# Fitting a nanobody to the helical face of ribosomal protein uS15

An exposed helical surface poses a mixed chemical problem. Hydrophobic side chains lie beside charged ones, and a partner must cover the former without stripping the latter of water and leaving them unpaired. Here the surface belonged to bacterial small ribosomal subunit protein uS15, and the binder was a nanobody. All structures and outcomes below were computed with a structural model and remain plausible but unmeasured.

Target sequence: MVLSVNDRKEIMGKFQASAADTGSPAVQVALITERIKYLSGHLKANPKDFAGERGLTKLVGQRKRLLSYLKKKDFAKYTQVTKELNLRK

Starting nanobody: QVQLVESGGGLVQAGGSLRLSCAASGSSFSILEMGWYRQAPGKQRELVAVITSSGIKIYADSVEGRSTISSDNAKNTVYLQLSSLKPEDTAVYYCNAKAIGRRSPWELYGYWGQGTQVTVSS

Predicted starting complex, target first:
């Protein structure tokens, strides 16, 4: 069978979608931090990318919520993650 | 697109060690994180370890202290060293990558390998 255009779009677009793909809160914070760094660099080179600016704001908010959750549920892991990611100074 | 190829699985006796490898290839991507997940029969896929592009490593509690994740960024390859293996570590181990495409730098794409079987005999 030949791979269709729809199959290729599903593969490219499905970062998602299932709960099995989320990872632990600590992993999610680490990933979001890498995304923030990448997007911040992109926006410095592309200051008129307003969709990217909105995306950066969403990522910062997501990370804040995950960190608040982690602080409540596993303070030792929260301390480790914030230290390793240099988020608490 | 990113393609992931796992290797290094197999049969090992309890107390033994294995080293898993996952090589990423493809075009038009920036990988921000790679890692390992596992799925035992009848269970949900669970995290084992991840490493970010900046070198941050995170381990599941079940393998902390007996696993090491590392990367060779020049080859887009990650390694998972497992030691002191237990029968409970028997599972299919899947490589995962989280990557950003060139045209949407704020959209994240996830990719999975086909998996490699690890079987730990008692």
């Amino acid at each position: 069978m030949v791979l269709s255009v729809n199959d290729r779009k599903e593969i490219m677009g499905k970062f998602q979608a299932s709960a099995a793909d989320t990872g632990s809160p600590a992993v999610q914070v680490a990933l979001i931090t890498e995304r923030i760094k990448y997007l911040s660099g992109h926006l410095k080179a592309n200051p008129k990318d307003f969709a990217g600016e909105r995306g950066l704001t969403k990522l910062v908010g997501q990370r804040k919520r995950l960190l608040s959750y982690l602080k409540k549920k596993d303070f030792a892991k929260y301390t480790q993650v914030t230290k390793e990611l240099n988020l608490r100074k | 697109q990113v393609q992931l190829v796992e290797s290094g699985g197999g049969l090992v006796q309890a107390g033994g060690s294995l080293r898993l490898s996952c090589a990423a290839s493809g075009s038009s991507f920036s990988i921000l994180e790679m890692g390992w997940y596992r799925q035992a029969p009848g269970k949900q896929r669970e995290l084992v370890a991840v490493i970010t592009s900046s070198g941050i490593k995170i381990y599941a509690d079940s393998v902390e202290g007996r696993s090491t994740i590392s990367s060779d960024n020049a080859k887009n390859t990650v390694y998972l060293q497992l030691s002191s293996l237990k029968p409970e570590d028997t599972a299919v181990y899947y490589c995962n990558a989280k990557a950003i495409g060139r045209r949407s730098p704020w959209e994240l794409y996830g990719y999975w390998g086909q998996g490699t079987q690890v079987t730990v005999s008692s």

Residues are numbered sequentially along each chain, not by an antibody scheme. The target offered nonpolar surface at A26, V27, A30, L31, Y38 and L39, interrupted by charged E34 and R35. All three of the nanobody's binding loops, CDR1, CDR2 and CDR3, reached this face. Each variant was made from the best design so far, the incumbent, and compared with it.

## W106Y + L108A

In CDR3, W106 lay against target A51 and G52 and made a backbone hydrogen bond to R35, while L108 covered target F15, L31 and R35. The predicted interaction of the W106Y + L108A variant lost strength against the incumbent.

Y106 kept target A51 and G52, reached M12, and hydrogen-bonded to D49 and the G52 backbone, but the bond to R35 was gone. A108 retained only target F15. The new polar contacts probably did not repay the loss around target L31 and R35.

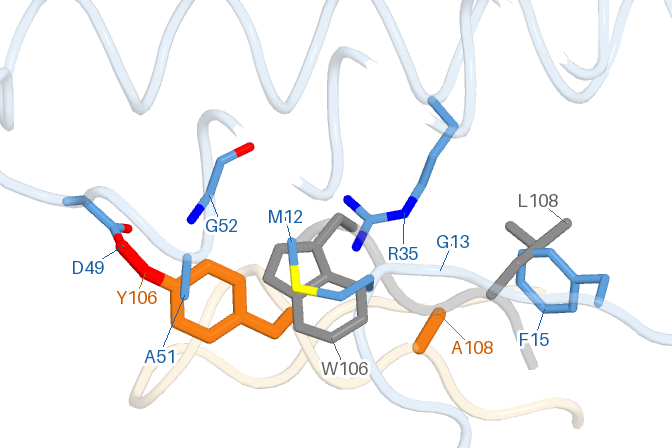
W106Y + L108A near target F15, R35, D49 and G52, with old side chains gray, new ones orange and target residues blue. These views use one predicted model apiece and draw its polar contacts as dashes; the text follows the consensus of the predictions, so the two can differ.

## L32Y + I58V

L32 in CDR1 rested against target E34 and R35, and I58 in CDR2 against target A26 and V27. With L32Y + I58V, predicted affinity was greatly lowered relative to the incumbent.

The variant could not be placed reliably, so no contacts explained the loss. Tyrosine may have crowded the helix, or the shorter valine may have left a nonpolar patch uncovered.

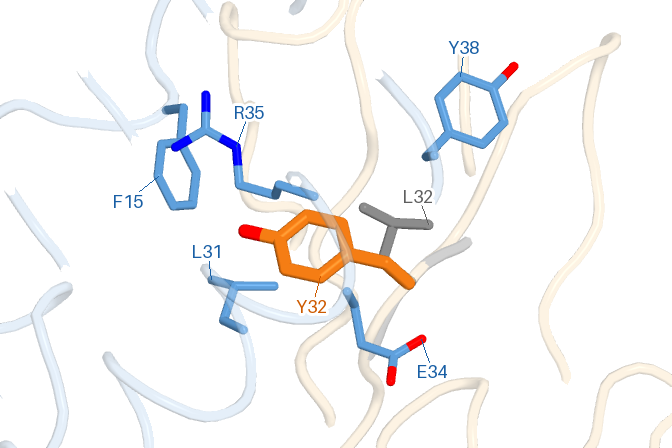
L32Y, overlaid on the earlier design's pose, near target L31, E34, R35 and Y38.

## K98M + P105R

These CDR3 edits replaced K98, which touched target F15 and L31, and P105, which sat against target Y38, L39 and H42. The variant's modelled affinity appeared far lower than the incumbent's.

Its binding geometry was uncertain. A long, charged arginine could have suited proline's largely nonpolar seat poorly, although removing the lysine's charge may also have mattered.

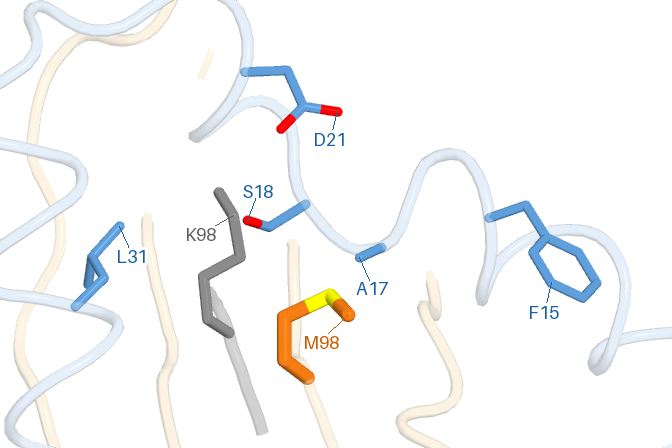
K98M with target F15, D21 and L31.

## S53K + Y109D

S53 in CDR2 hydrogen-bonded to target E34, whereas Y109 in CDR3 only grazed target G13 and F15. With S53K + Y109D made, the nanobody was predicted to bind worse.

It adopted a different pose, in which K53 scarcely reached target E34 and D109 found no lasting partner. Placing a positive charge near a glutamate had not produced a salt bridge.

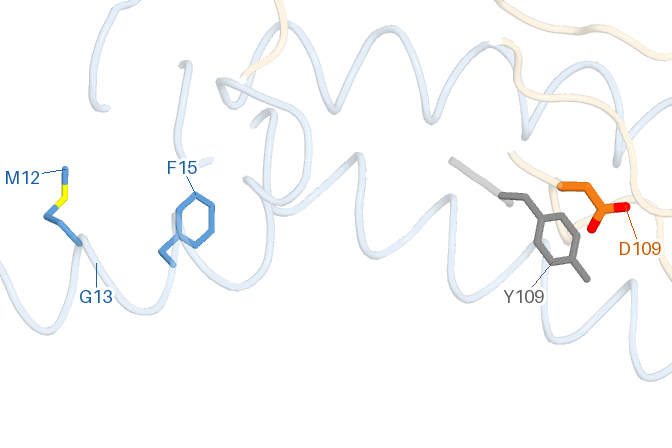
Y109D with target M12, G13 and F15.

## V50M + L108W

Both edits enlarged hydrophobic residues: V50 in CDR2, which met target V27, and L108, which met target F15, L31 and R35. When they were applied, computed binding went down sharply.

No dependable arrangement of the complex emerged. One possibility was that these positions had little spare room, so that extra bulk held the surfaces apart.

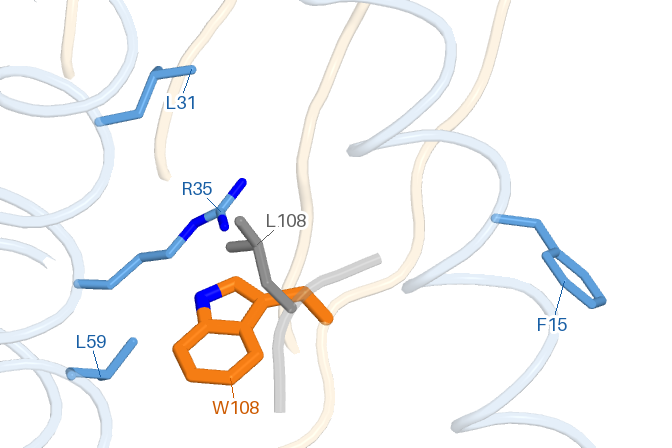
L108W with target F15, L31, R35 and L59.

## L32R + S54K

Positive charges replaced L32, beside target E34 and R35, and CDR2 residue S54, a hydrogen-bond partner of target E34. The modelled interaction lost much of its strength against the incumbent.

Without a trustworthy pose, the cause stayed open. Target E34 might attract a cation, but its neighbours R35 and K37 could repel one, and the serine hydroxyl had also been given up.

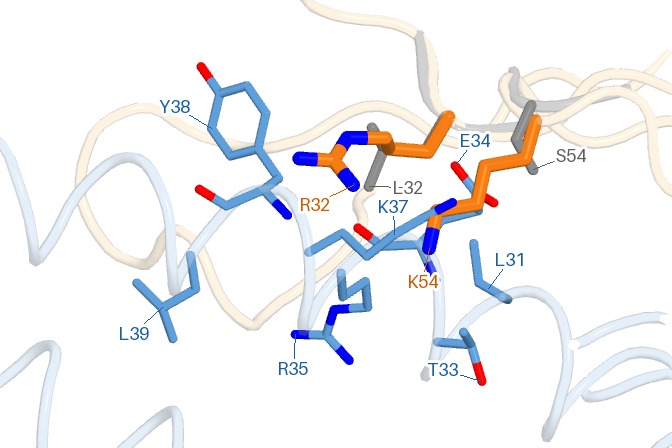
L32R + S54K, superimposed on the earlier design's pose, near target E34, R35 and K37.

## S53R + I100V

Arginine replaced S53, with its hydrogen bond to target E34, and valine shortened I100, a CDR3 contact of target Y38. Relative to the incumbent, predicted affinity was raised, and both edits were carried forward.

The pose shifted. R53 lay against target E34, and V100 still met target Y38. Elsewhere, binder S30 gained a hydrogen bond to target Y38, and the backbone of binder S54 gained one to target E34. The benefit plausibly came from this reseating, though neither edit could be credited alone.

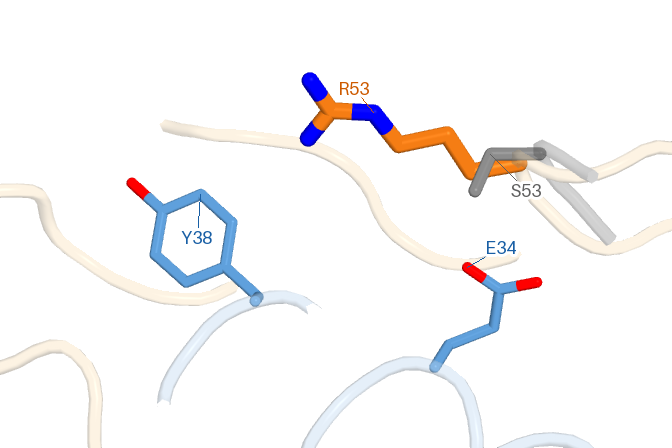
S53R with target E34 and Y38.

## R53Y + L108Q

Tyrosine replaced the new R53 beside target E34, and glutamine replaced L108, which now covered target L31 and R35. By prediction, this variant's affinity was much lower than the incumbent's.

In a shifted pose, Y53 only brushed target E34, K37 and Y38. Q108 lay along target R35 and hydrogen-bonded to it, but no longer covered L31. An exposed hydrogen bond, for which water competes, was probably poor compensation for the packing lost at both positions.

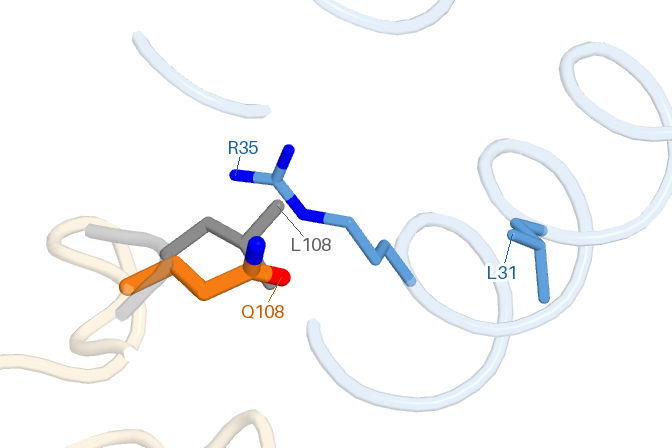
L108Q with target L31 and R35.

## V100Y + Y111R

Within CDR3, V100 touched target Y38 and Y111 touched target K14. Once V100Y + Y111R was made, the nanobody was expected to bind far worse.

Y100 met target R35 and Y38 and hydrogen-bonded to the R35 backbone, while R111 met target K9. As the pose shifted, binder I56 and I58 gained contacts, but binder S30 lost target Y38 and binder E33 lost target L31. The larger ring may have won its own contacts by displacing those of its neighbours.

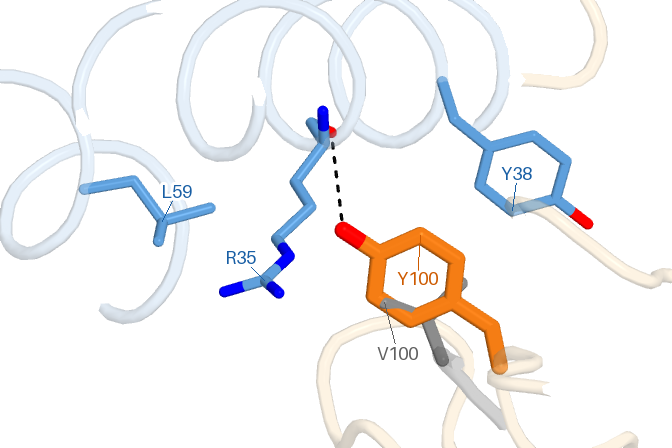
V100Y with target R35, Y38 and L59.

## I56V + W106L

I56 in CDR2 touched target L85, while W106 lay against target G52 and kept its backbone bond to R35. With both side chains made smaller, predicted binding went up, and this variant became the incumbent.

V56 still reached target L85. L106 preserved the backbone bond and fitted against target L39, G52 and G55, and binder S54 gained a hydrogen bond to target K37. Glycines leave shallow hollows on a helix, which leucine may have fitted better than a broad indole, although I56V could also have contributed.

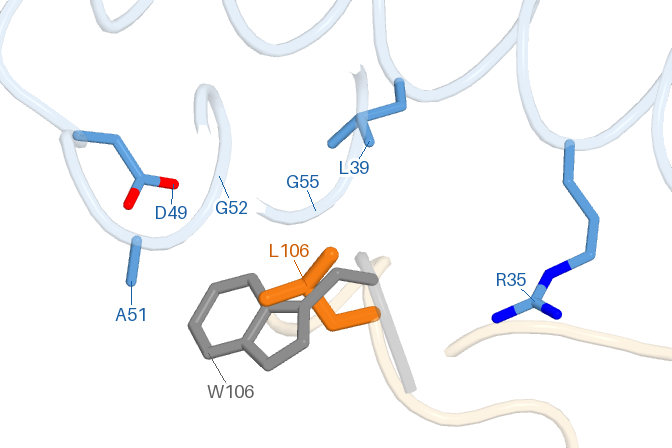
W106L with target R35, L39, G52 and G55.

## T52Y + L108E

T52 in CDR2 contacted target A30 and E34, hydrogen-bonding to the latter, and L108 spanned target L31 and R35. The computed interaction of this variant was far weaker than the incumbent's.

Y52 met target A30, L31 and E34, but its hydrogen bond went to the V27 backbone. E108 formed a salt bridge with target R35 and left L31. The shifted pose also separated binder V50, S54 and L106 from target V27, K37 and G52, respectively. These scattered losses apparently outweighed the new ion pair.

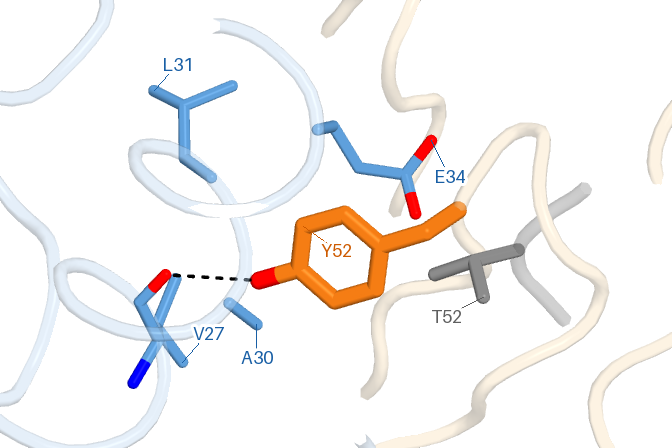
T52Y with target V27, A30, L31 and E34.

## S104N + G110P

Neither S104 nor G110, both in CDR3, had a persistent contact with the target. Predicted affinity was neither appreciably raised nor lowered by S104N + G110P, and the incumbent stayed.

N104 remained unengaged. P110 touched target Q16, while binder S30 lost its hydrogen bond to target Y38. These small changes may have offset each other.

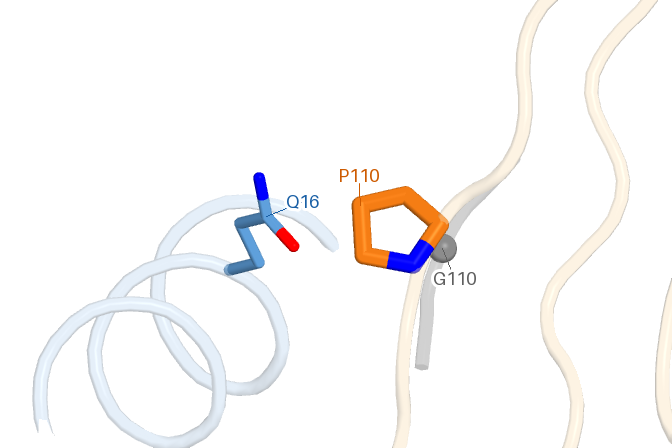
G110P with target Q16.

## I58P + K98D

Proline replaced I58, which covered target A26 and V27, and aspartate replaced K98, which leaned on target L31. The variant's computed affinity seemed far lower than the incumbent's.

The model did not settle on a credible complex. Proline could have distorted the local backbone, and aspartate lacks the long hydrocarbon stem with which lysine can cover a leucine.

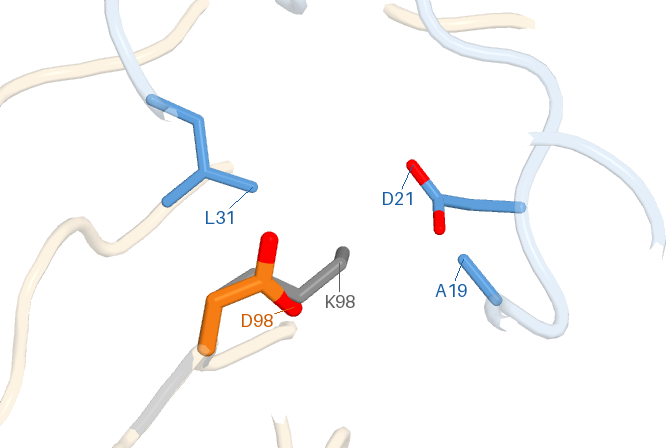
K98D, overlaid on the earlier design's pose, near target A19, D21 and L31.

## L32D + P105L

L32 now contacted target E34, R35 and Y38, and P105 still sat against target Y38, L39 and H42. With L32D + P105L, the nanobody was predicted to bind much worse.

Its placement was too uncertain to yield contacts. Aspartate would have removed nonpolar surface and brought a negative charge near target E34, a plausible penalty that could not be separated from the effect of P105L.

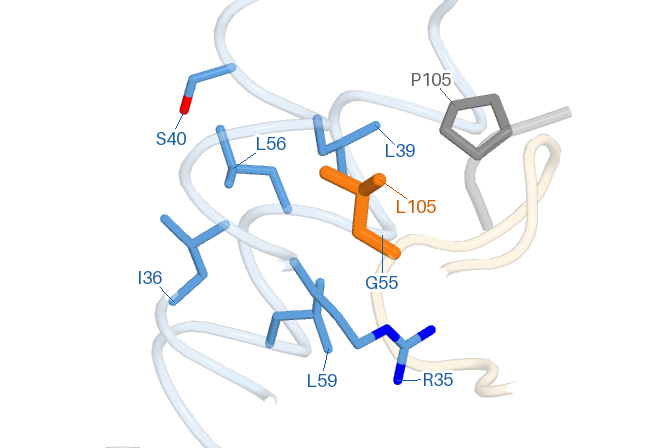
P105L, superimposed on the earlier design's pose, near target R35, L39 and G55.

## S54N + L106Q

S54 hydrogen-bonded to target E34 and K37, and L106 fitted against target L39, G52 and G55. When amide side chains replaced both, modelled binding went down.

The backbone bonds to target E34 and R35 survived. However, N54 touched target E34 without serine's side-chain bonds, and Q106 lost leucine's packing. Either loss could have accounted for the decline.

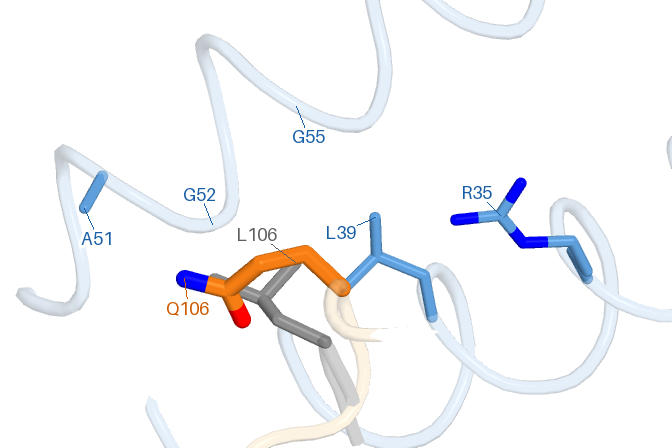
L106Q with target R35, L39, G52 and G55.

## R102K + P105I

In CDR3, R102 only skimmed target Y38, while P105 met target Y38, L39 and H42. The predicted interaction of this variant roughly kept the strength of the incumbent, which was retained.

K102 had no consistent partner, and I105 reproduced proline's contacts, although binder L106 lost target G55. Position 105 therefore seemed able to work without the proline ring, given a suitably shaped nonpolar replacement.

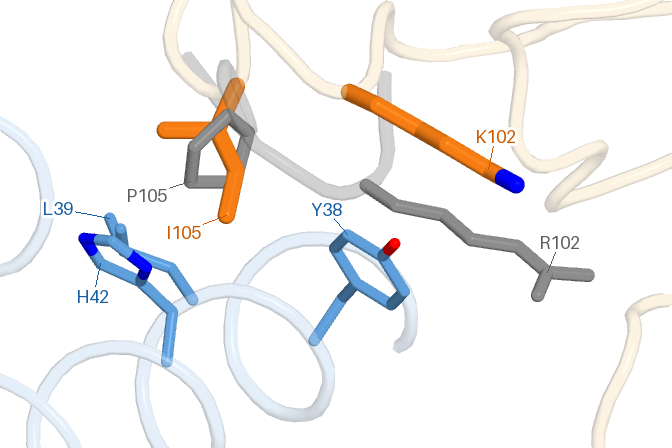
R102K + P105I with target Y38, L39 and H42.

## The design carrying S53R + I56V + I100V + W106L

The best design overall combined these four edits. It was predicted to bind far better than the starting nanobody, with moderate confidence in its modelled interface.

Final nanobody: QVQLVESGGGLVQAGGSLRLSCAASGSSFSILEMGWYRQAPGKQRELVAVITRSGVKIYADSVEGRSTISSDNAKNTVYLQLSSLKPEDTAVYYCNAKAVGRRSPLELYGYWGQGTQVTVSS

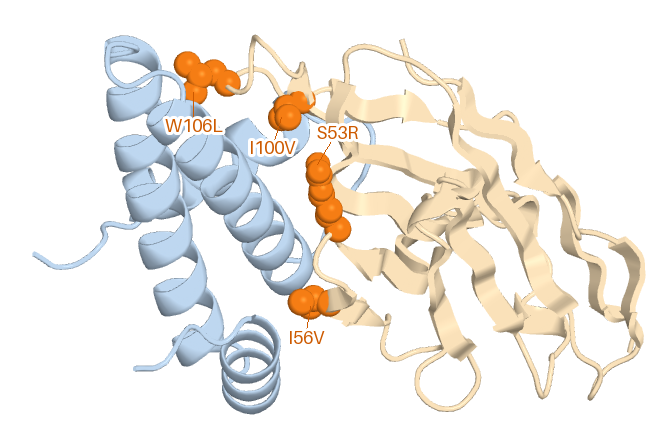
The whole final complex, with the target pale blue, the binder pale orange and side chains that differ from the start as orange spheres.

## What the target asked of a binder

The predictions favored modestly sized nonpolar side chains spread along the helical face. Binder V50 and I58 covered target V27, and V56 met target L85. Binder L32, V100 and P105 gathered around target Y38, with isoleucine tolerated at 105. Leucine at 106 fitted target L39 and the nearby glycines, and leucine at 108 spanned target L31 and R35. Every variant that replaced binder L32, I58, K98 or L108 fared worse, although paired edits left individual responsibility uncertain.

For the polar contacts, the predictions favored small hydroxyl residues: binder S30 for target Y38, T52 for target E34, and S54 for target E34 and K37. The backbone at binder 106 held target R35, and arginine at 53 lay against target E34. The changes to avoid were those that accompanied predicted losses: aromatic bulk at binder 32, 52, 53, 100 or 108, charge at 32 or 54, and polar replacements at 106 or 108. A new hydrogen bond or salt bridge did not rescue any variant that gave up established packing.